# Substitutions at an antibody interface with a HigA family antidote protein

The target was a bacterial addiction module antidote protein of the HigA family.

Target sequence (residues cited without a prefix): METRNNINPRPFQPVSPGCILKEELEARSLPISDFAHKIGLEEFELDKLLNGTLCLSPEIASSLERFLGIPASFWLSLQSAYEEDLDKSDNKGMVRNFLNFVAP

Starting antibody Fv (heavy chain H: and light chain L:, each numbered sequentially): VH: EVQLVQSGAEVKKPGSSVKVSCKASGGSISTYSISWVRQAPGQGLEWMGAIYPVADTINYAQKFQGRVTITADESTSTAYMELSSLRSEDTAVYYCARFDFPNYNFDYWGQGTLVTVSS VL: NFMLTQPHSVSESPGKTVTISCTRSSGNIRRNPVQWYQQRPGSAPTTVIYENNKRPSGVPDRFSGSIDSSSNSASLTISGLKTEDEADYYCQSYDSSTGLTVFGGGTKLTVL

Predicted structure:
Amino acid sequence: METRNNINPRPFQPVSPGCILKEELEARSLPISDFAHKIGLEEFELDKLLNGTLCLSPEIASSLERFLGIPASFWLSLQSAYEEDLDKSDNKGMVRNFLNFVAP
Amino acid sequence: EVQLVQSGAEVKKPGSSVKVSCKASGGSISTYSISWVRQAPGQGLEWMGAIYPVADTINYAQKFQGRVTITADESTSTAYMELSSLRSEDTAVYYCARFDFPNYNFDYWGQGTLVTVSS
Amino acid sequence: NFMLTQPHSVSESPGKTVTISCTRSSGNIRRNPVQWYQQRPGSAPTTVIYENNKRPSGVPDRFSGSIDSSSNSASLTISGLKTEDEADYYCQSYDSSTGLTVFGGGTKLTVL
């Protein structure tokens, strides 16, 4: 274990709705490319949603309810919480989410 | 408004190293990626690598792996690119550019730094 | 990894329309959005199109971008050509599988 001058908590990491969506798609074995098409997004747009850089709009939330059966209000609440958390982190958490998604 | 201001032109001998700086003003470097892109005389743009300061994540183009070092100092909002073992083929204008990853766009560029490698 | 290939040069008369192509060597052109940059001599590049077909504020609407899946290419179209459009143009994509940026080789536009 690495020794430090002081012990700091781990950096705050906002959880995007995209993180939850990615887990749900994996649990249902839904390929990202097929799902993007079903909800009317380009693949790169779904990537942006999954990595937390695309705002989960009411239209997207409605599509997610239609195809996954999870209420649109749930997704919109996650998005609002994410935006609040980003304000606290000065958007650094969004950059980390992006990096974790595109450069595993 | 964001501006990227680079260090001045340099003349270097083969075998030496150069370190170019890129200072961001009017915004934080810590929430964006900074890329280094070079352009040899009469040639196209060549991406060298990028740093995401908030996560200390660095990606290098394979061509430059082992010769380029990209760093950042968040306290001064300054990114650095150091290229070692210089050759005449490294003569180029070196740009820093901010990557706006939500839009996949290099939205701000530095003015460029001419590095001339000659004996 | 993929490469982006552009014609070396194109030319056209003022008032006419020119199209510059950007062909992706492997993988689907739609997988990673395409940007276009204009570079005038002695200047840094500036964005004219991002995310395939979007224009930054201040870029005239005579600049447009499109994608053709059948040829696996992107295109920059400049209508109503002006002498001020004479520049080098570069396409660019971000390779999401590697975290690397890819630039096309560049196209010199001459307005005669």

All structures and binding outcomes here were computed predictions, with no experiment behind them.

## The CDR3 loops and their neighbours

The first mutant combined H:F101N, H:P102A and L:Y94R, and its predicted grip on the target was looser than that of its parent, the starting design. In the parent, H:F101 rested against T53, M94, V95 and F98, while L:Y94 lay against F98 and V102. H:P102 made a backbone hydrogen bond to K48.

The mutant could not be placed on the target with confidence, so its own contacts were unknown. A reasonable inference was that polar asparagine and charged arginine were poor replacements for aromatic rings on a mostly hydrophobic surface, although no single substitution could be blamed.

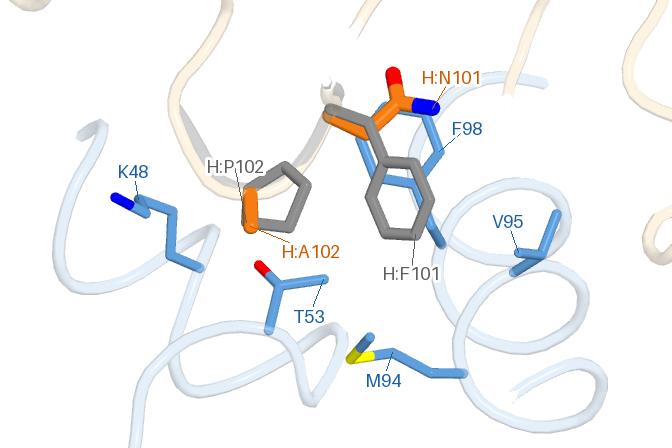
H:F101N and H:P102A laid onto the parent's pose, with old side chains in gray, new ones in orange and target residues K48, T53, M94, V95 and F98 in blue. The close-ups each come from a single predicted structure, whose polar contacts are dashed; the text follows the consensus of the predictions, so the two can differ.

With L:R31M and L:Y94F in place, the antibody was expected to bind worse than the parent. L:R31 had formed salt bridges with E43 and D47, acidic residues about a helical turn apart. Methionine is long and flexible like arginine, but has no charge to offer them. Losing that attraction seemed a likelier cause than losing the hydroxyl of L:Y94, though the substitutions came together and gave no dependable binding geometry.

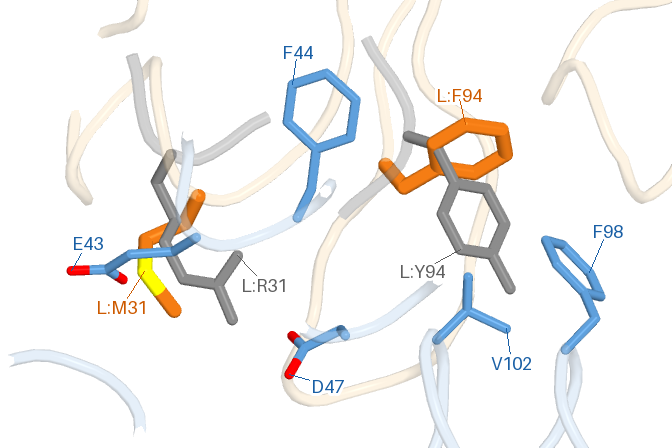
L:R31M and L:Y94F with target residues E43, F44, D47, F98 and V102.

Carrying L:S96D, the antibody formed a predicted interaction that roughly matched the parent's. The serine had only grazed V102. The aspartate packed against that valine, but also brought its negative charge close to D47. Added packing and repulsion may have cancelled, and the substitution was not kept.

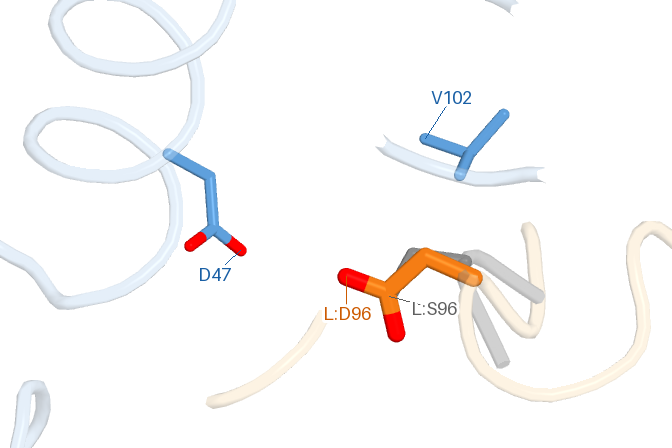
L:S96D with target residues D47 and V102.

Together, H:T31L and H:F101N greatly weakened predicted binding. H:T31, in CDR-H1, had made only glancing contact with D90 and V95, whereas H:F101 had covered T53, M94, V95 and F98. No reliable pose emerged for the mutant. Burying an amide without hydrogen-bond partners is costly, which again made the asparagine a suspect, but the larger side chain of H:L31 could also have contributed.

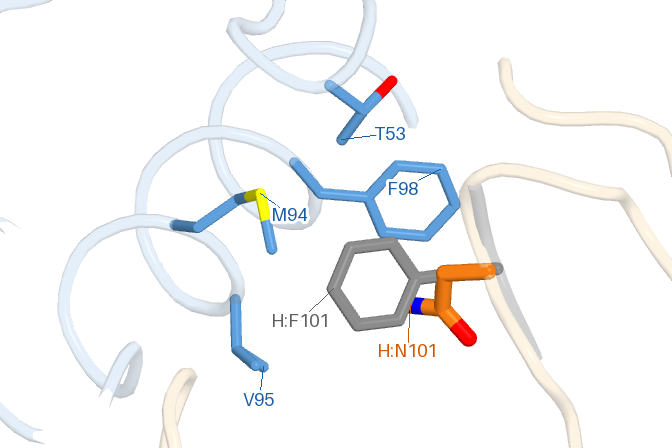
H:F101N laid onto the parent's pose, with target residues T53, M94, V95 and F98.

## Around target residues F44 and V95

For L:P33M, the predicted binding outlook was negative. L:P33, in CDR-L1, had sat against the ring of F44, and the methionine mutant had no trustworthy placement. Because this substitution stood alone, it suggested that being nonpolar was not enough here. Proline offers an aromatic neighbour a compact ring and also restrains its own loop, and a flexible methionine does neither.

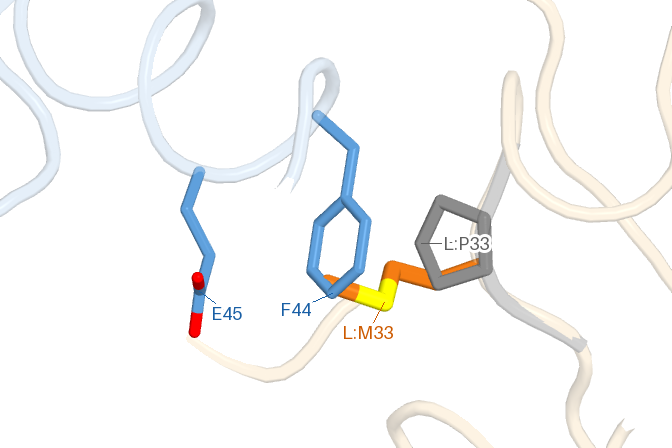
L:P33M laid onto the parent's pose, with target residues F44 and E45.

The mutant with H:T31L, H:P102A and L:P33Q had a far looser computed grip than the parent. These substitutions touched the marginal contact of H:T31 with D90 and V95, the backbone hydrogen bond of H:P102 to K48, and the packing of L:P33 against F44. What replaced those contacts could not be modelled confidently. Alanine can in principle preserve a backbone bond, but removing prolines from both CDR-H3 and CDR-L1 may have loosened the loop shapes that presented the contacts.

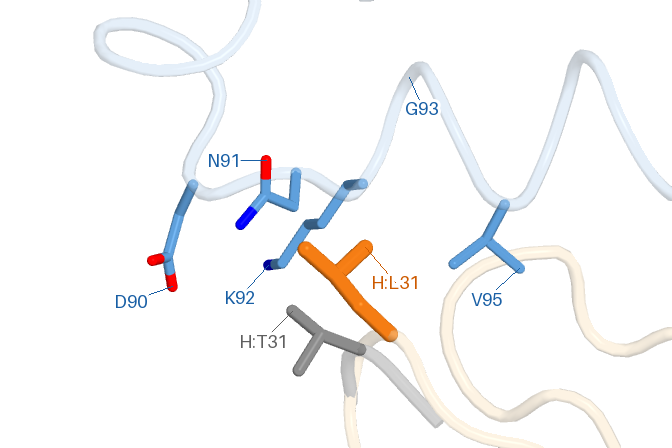
H:T31L laid onto the parent's pose, with target residues D90, N91, K92, G93 and V95.

With H:V54W, L:E51W and L:G99V installed, the antibody was predicted to bind much worse. In the parent, H:V54 nestled against K92 and V95, L:E51 lay against F44 and formed a salt bridge with K48, and L:G99 just brushed V102. Every substitution added bulk, and L:E51W also removed a complementary charge. Crowding and the lost charge were both plausible causes, but without a credible pose they could not be separated. The starting design remained the parent.

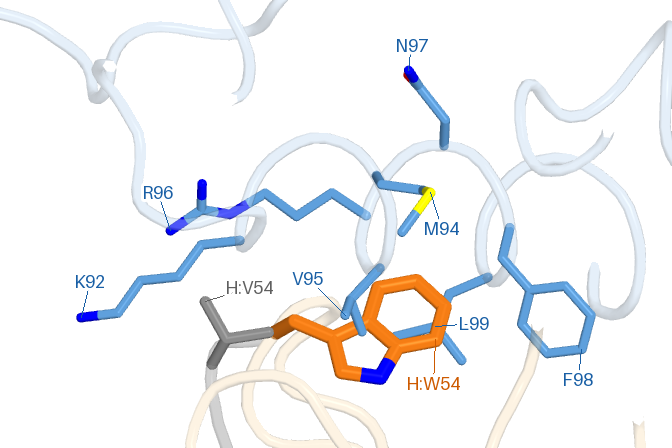
H:V54W laid onto the parent's pose, with target residues including K92, V95, R96 and L99.

## The helical surface from K92 to V102

Carrying H:F101L alone, the antibody formed a stronger predicted interaction than the parent. Leucine kept the contacts with V95 and F98 and gave up those with T53 and M94. Elsewhere, H:T31 came to rest against K92, and H:V54 against R96.

The smaller side chain, still hydrophobic, may have let the neighbouring heavy-chain loops settle closer to the helix. A residue can thus touch less of the target while the interface as a whole fits better. This mutant became the parent.

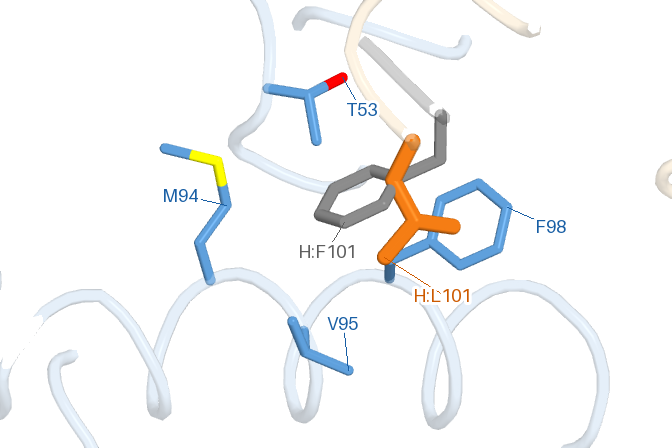
H:F101L with target residues T53, M94, V95 and F98.

Adding H:A55E, H:L101T and L:P33D sharply weakened modelled binding. H:A55 had been at the edge of contact with L99, H:L101 had packed against V95 and F98, and L:P33 against F44. The mutant's position on the target was uncertain, but each substitution put a polar or charged group where a hydrophobic partner had been close by. Stripping water from such groups probably cost more than it returned, and the combination was dropped.

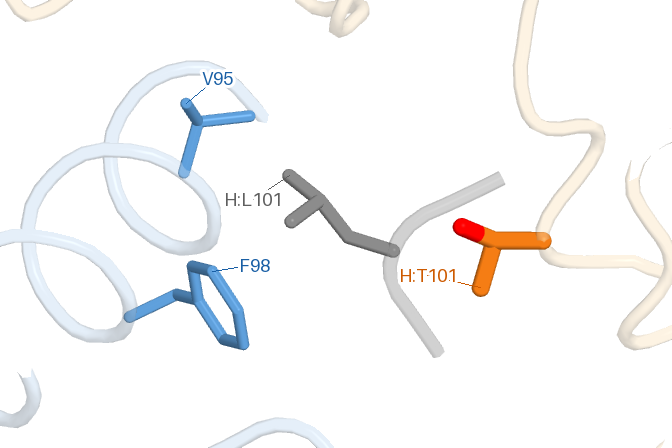
H:L101T laid onto the parent's pose, with target residues V95 and F98.

For H:T31V, L:N28R and L:Y94F together, the computed binding outlook was positive. H:V31 kept the threonine's contact with K92, with a methyl group in place of the hydroxyl. L:N28 had had no lasting contact with the target, whereas L:R28 reached E43 and formed a salt bridge. L:F94 packed against both F98 and V102, where the tyrosine in this parent had engaged only F98.

The added charge pair and the more hydrophobic packing were each plausible contributors. L:Y94F had earlier appeared in a poorer mutant alongside L:R31M, so its own effect stayed unresolved. All three substitutions were carried forward.

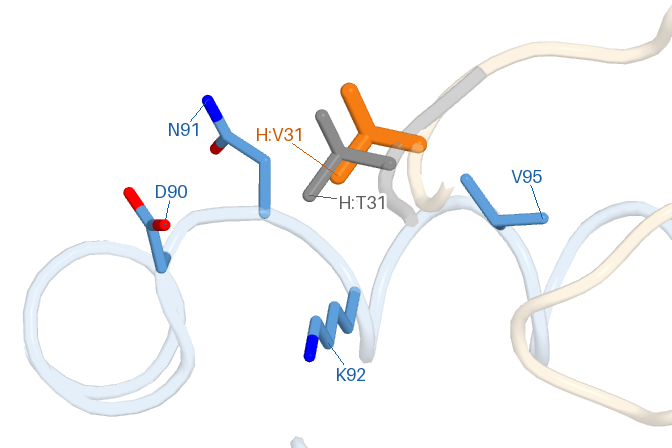
H:T31V with target residues D90, N91, K92 and V95.

The H:S33G and L:F94L mutant had a tighter predicted grip than its parent. Neither H:S33 nor H:G33 made persistent contact with the target, and L:L94 held on to F98 while letting go of V102. The gains appeared elsewhere, as H:V31 reached V95 and H:L101 reached L99. Trimming side chains may again have allowed a closer fit along the helix, though either substitution could have been responsible. Both passed into the new parent.

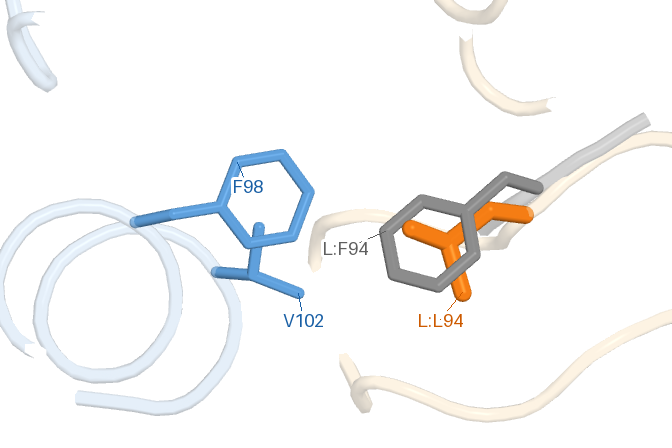
L:F94L with target residues F98 and V102.

## The charged stretch from E42 to K48

With L:E51Y in place, the antibody was expected to bind far worse. The glutamate, in CDR-L2, had both packed against F44 and paired with K48, and the tyrosine mutant yielded no convincing pose. An aromatic ring might seem a good partner for F44, but it needs more room and cannot form the salt bridge. The result agreed with that of the earlier mutant containing L:E51W, this time with the position isolated.

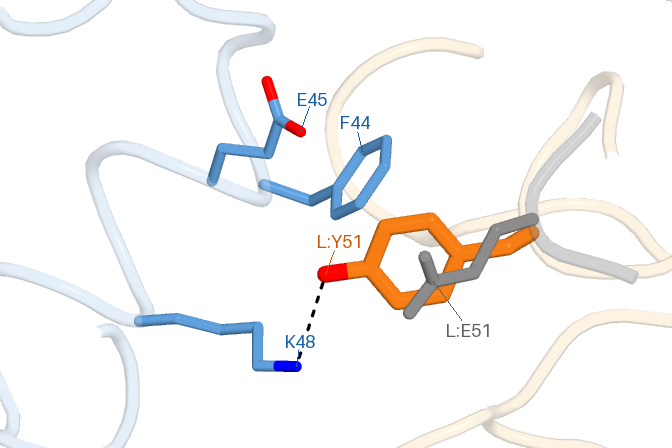
L:E51Y with target residues F44, E45 and K48.

Carrying L:R30Y, the antibody formed a much weaker modelled interaction than the parent. L:R30 had made a salt bridge with E42. The tyrosine still lay against E42, but offered its carboxylate no opposite charge. The size of the loss suggested that this position depended on electrostatic pairing, which simple contact could not replace.

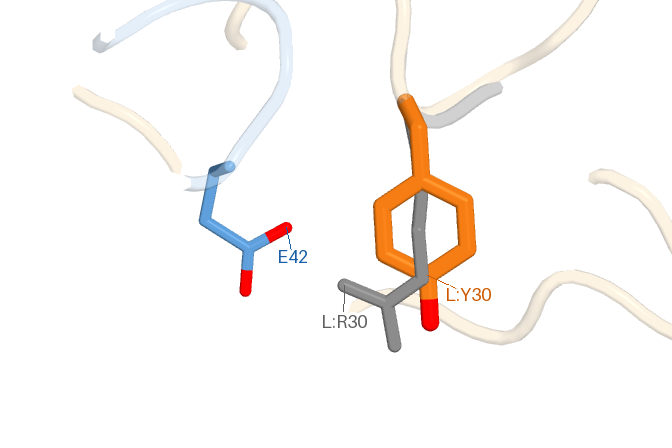
L:R30Y with target residue E42.

H:Y104G severely weakened predicted binding. In the parent, this CDR-H3 tyrosine lay against both K48 and F98, linking the charged stretch to the hydrophobic helix. Glycine made no stable contact. Although H:F99 picked up F98, H:V31 lost V95, H:L101 lost L99 and L:L94 lost F98. The ring therefore seemed to support packing well beyond its own site.

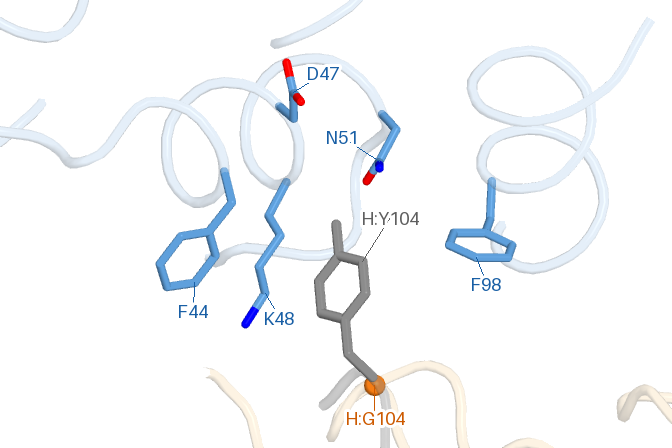
H:Y104G with target residues F44, D47, K48, N51 and F98.

## The CDR2 loops and their neighbours

For H:S30E with L:E51V, the predicted binding outlook was strongly negative. H:S30 had scarcely reached K92, whereas H:E30 packed against it and formed a salt bridge. L:V51 retained the contact with F44 but lost the salt bridge to K48. An unfavorable approach between L:K54 and K48 also disappeared.

Despite the new charge pair and the relieved repulsion, the mutant was rejected. Read alongside L:E51Y, it suggested that the bridge to K48 could not be traded for one elsewhere, although a cost from H:S30E could not be excluded.

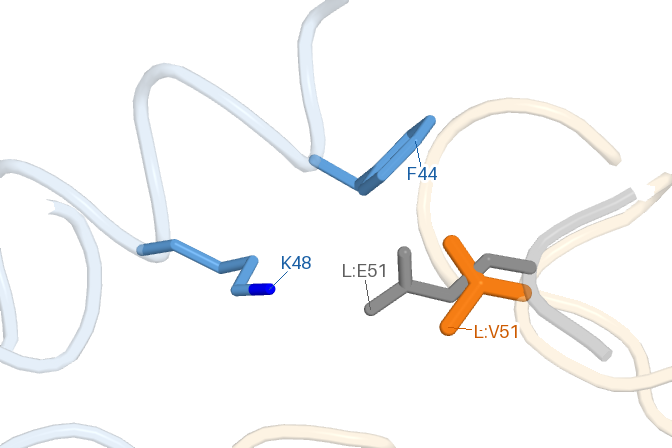
L:E51V with target residues F44 and K48.

The mutant combining H:Y52R, H:V54I and L:R30K had a far looser predicted grip than the parent. The heavy-chain contacts looked intact. H:R52 still met L99, H:I54 kept K92, V95 and the backbone hydrogen bond to R96 while adding packing against R96, and H:A55 gained L99.

L:K30, however, only skimmed E42 and E43, and the salt bridge to E42 was gone. Lysine kept the charge but may have lacked arginine's reach and hydrogen-bonding geometry, a reading consistent with L:R30Y. Placing the charge of H:R52 beside L99 could also have hurt. The parent was retained.

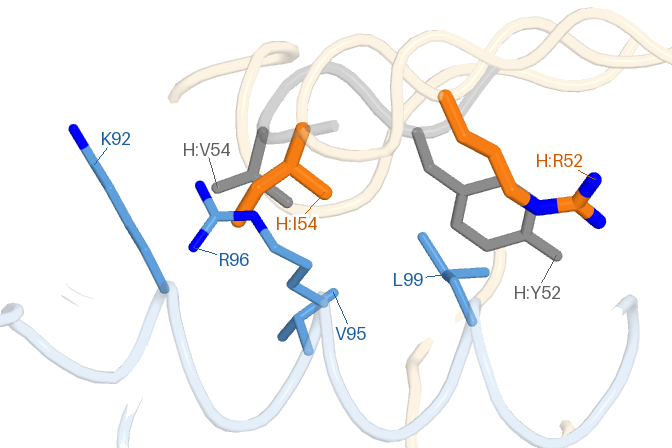
H:V54I and H:Y52R with target residues K92, V95, R96 and L99.

## The whole interface

The best design carried H:T31V, H:S33G, H:F101L, L:N28R and L:Y94L, the last reached by way of phenylalanine. It was predicted to bind far better than the starting antibody, and its interface was modelled with moderate confidence.

Final sequence: VH: EVQLVQSGAEVKKPGSSVKVSCKASGGSISVYGISWVRQAPGQGLEWMGAIYPVADTINYAQKFQGRVTITADESTSTAYMELSSLRSEDTAVYYCARFDLPNYNFDYWGQGTLVTVSS VL: NFMLTQPHSVSESPGKTVTISCTRSSGRIRRNPVQWYQQRPGSAPTTVIYENNKRPSGVPDRFSGSIDSSSNSASLTISGLKTEDEADYYCQSLDSSTGLTVFGGGTKLTVL

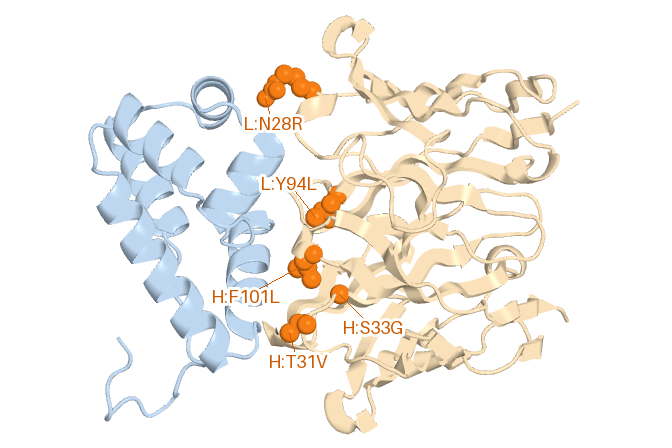
The whole final complex, with the target in pale blue, the antibody in pale orange and the side chains that differ from the start as orange spheres.

Along the target's V95, F98 and L99, the predictions favored moderately sized hydrophobic side chains. Leucine at H:101 had the clearest support, while valine at H:31, leucine at L:94 and a non-contacting glycine at H:33 were favored only in combinations. H:Y52 and H:V54 completed this surface, and the large ring of H:Y104 was worth keeping between F98 and K48.

Along the charged stretch, they favored well-placed opposite charges: arginines at L:28, L:30 and L:31 for E42, E43 and D47, and glutamate at L:51 for K48. The favored design also retained L:P33 against F44 and H:P102 with its backbone bond to K48.

The predictions argued against breaking those salt bridges, replacing L:P33 or stripping the side chain from H:Y104. With less certainty, because the substitutions came in groups, they also disfavored polar or charged residues at H:101 and L:94, and extra bulk at H:54.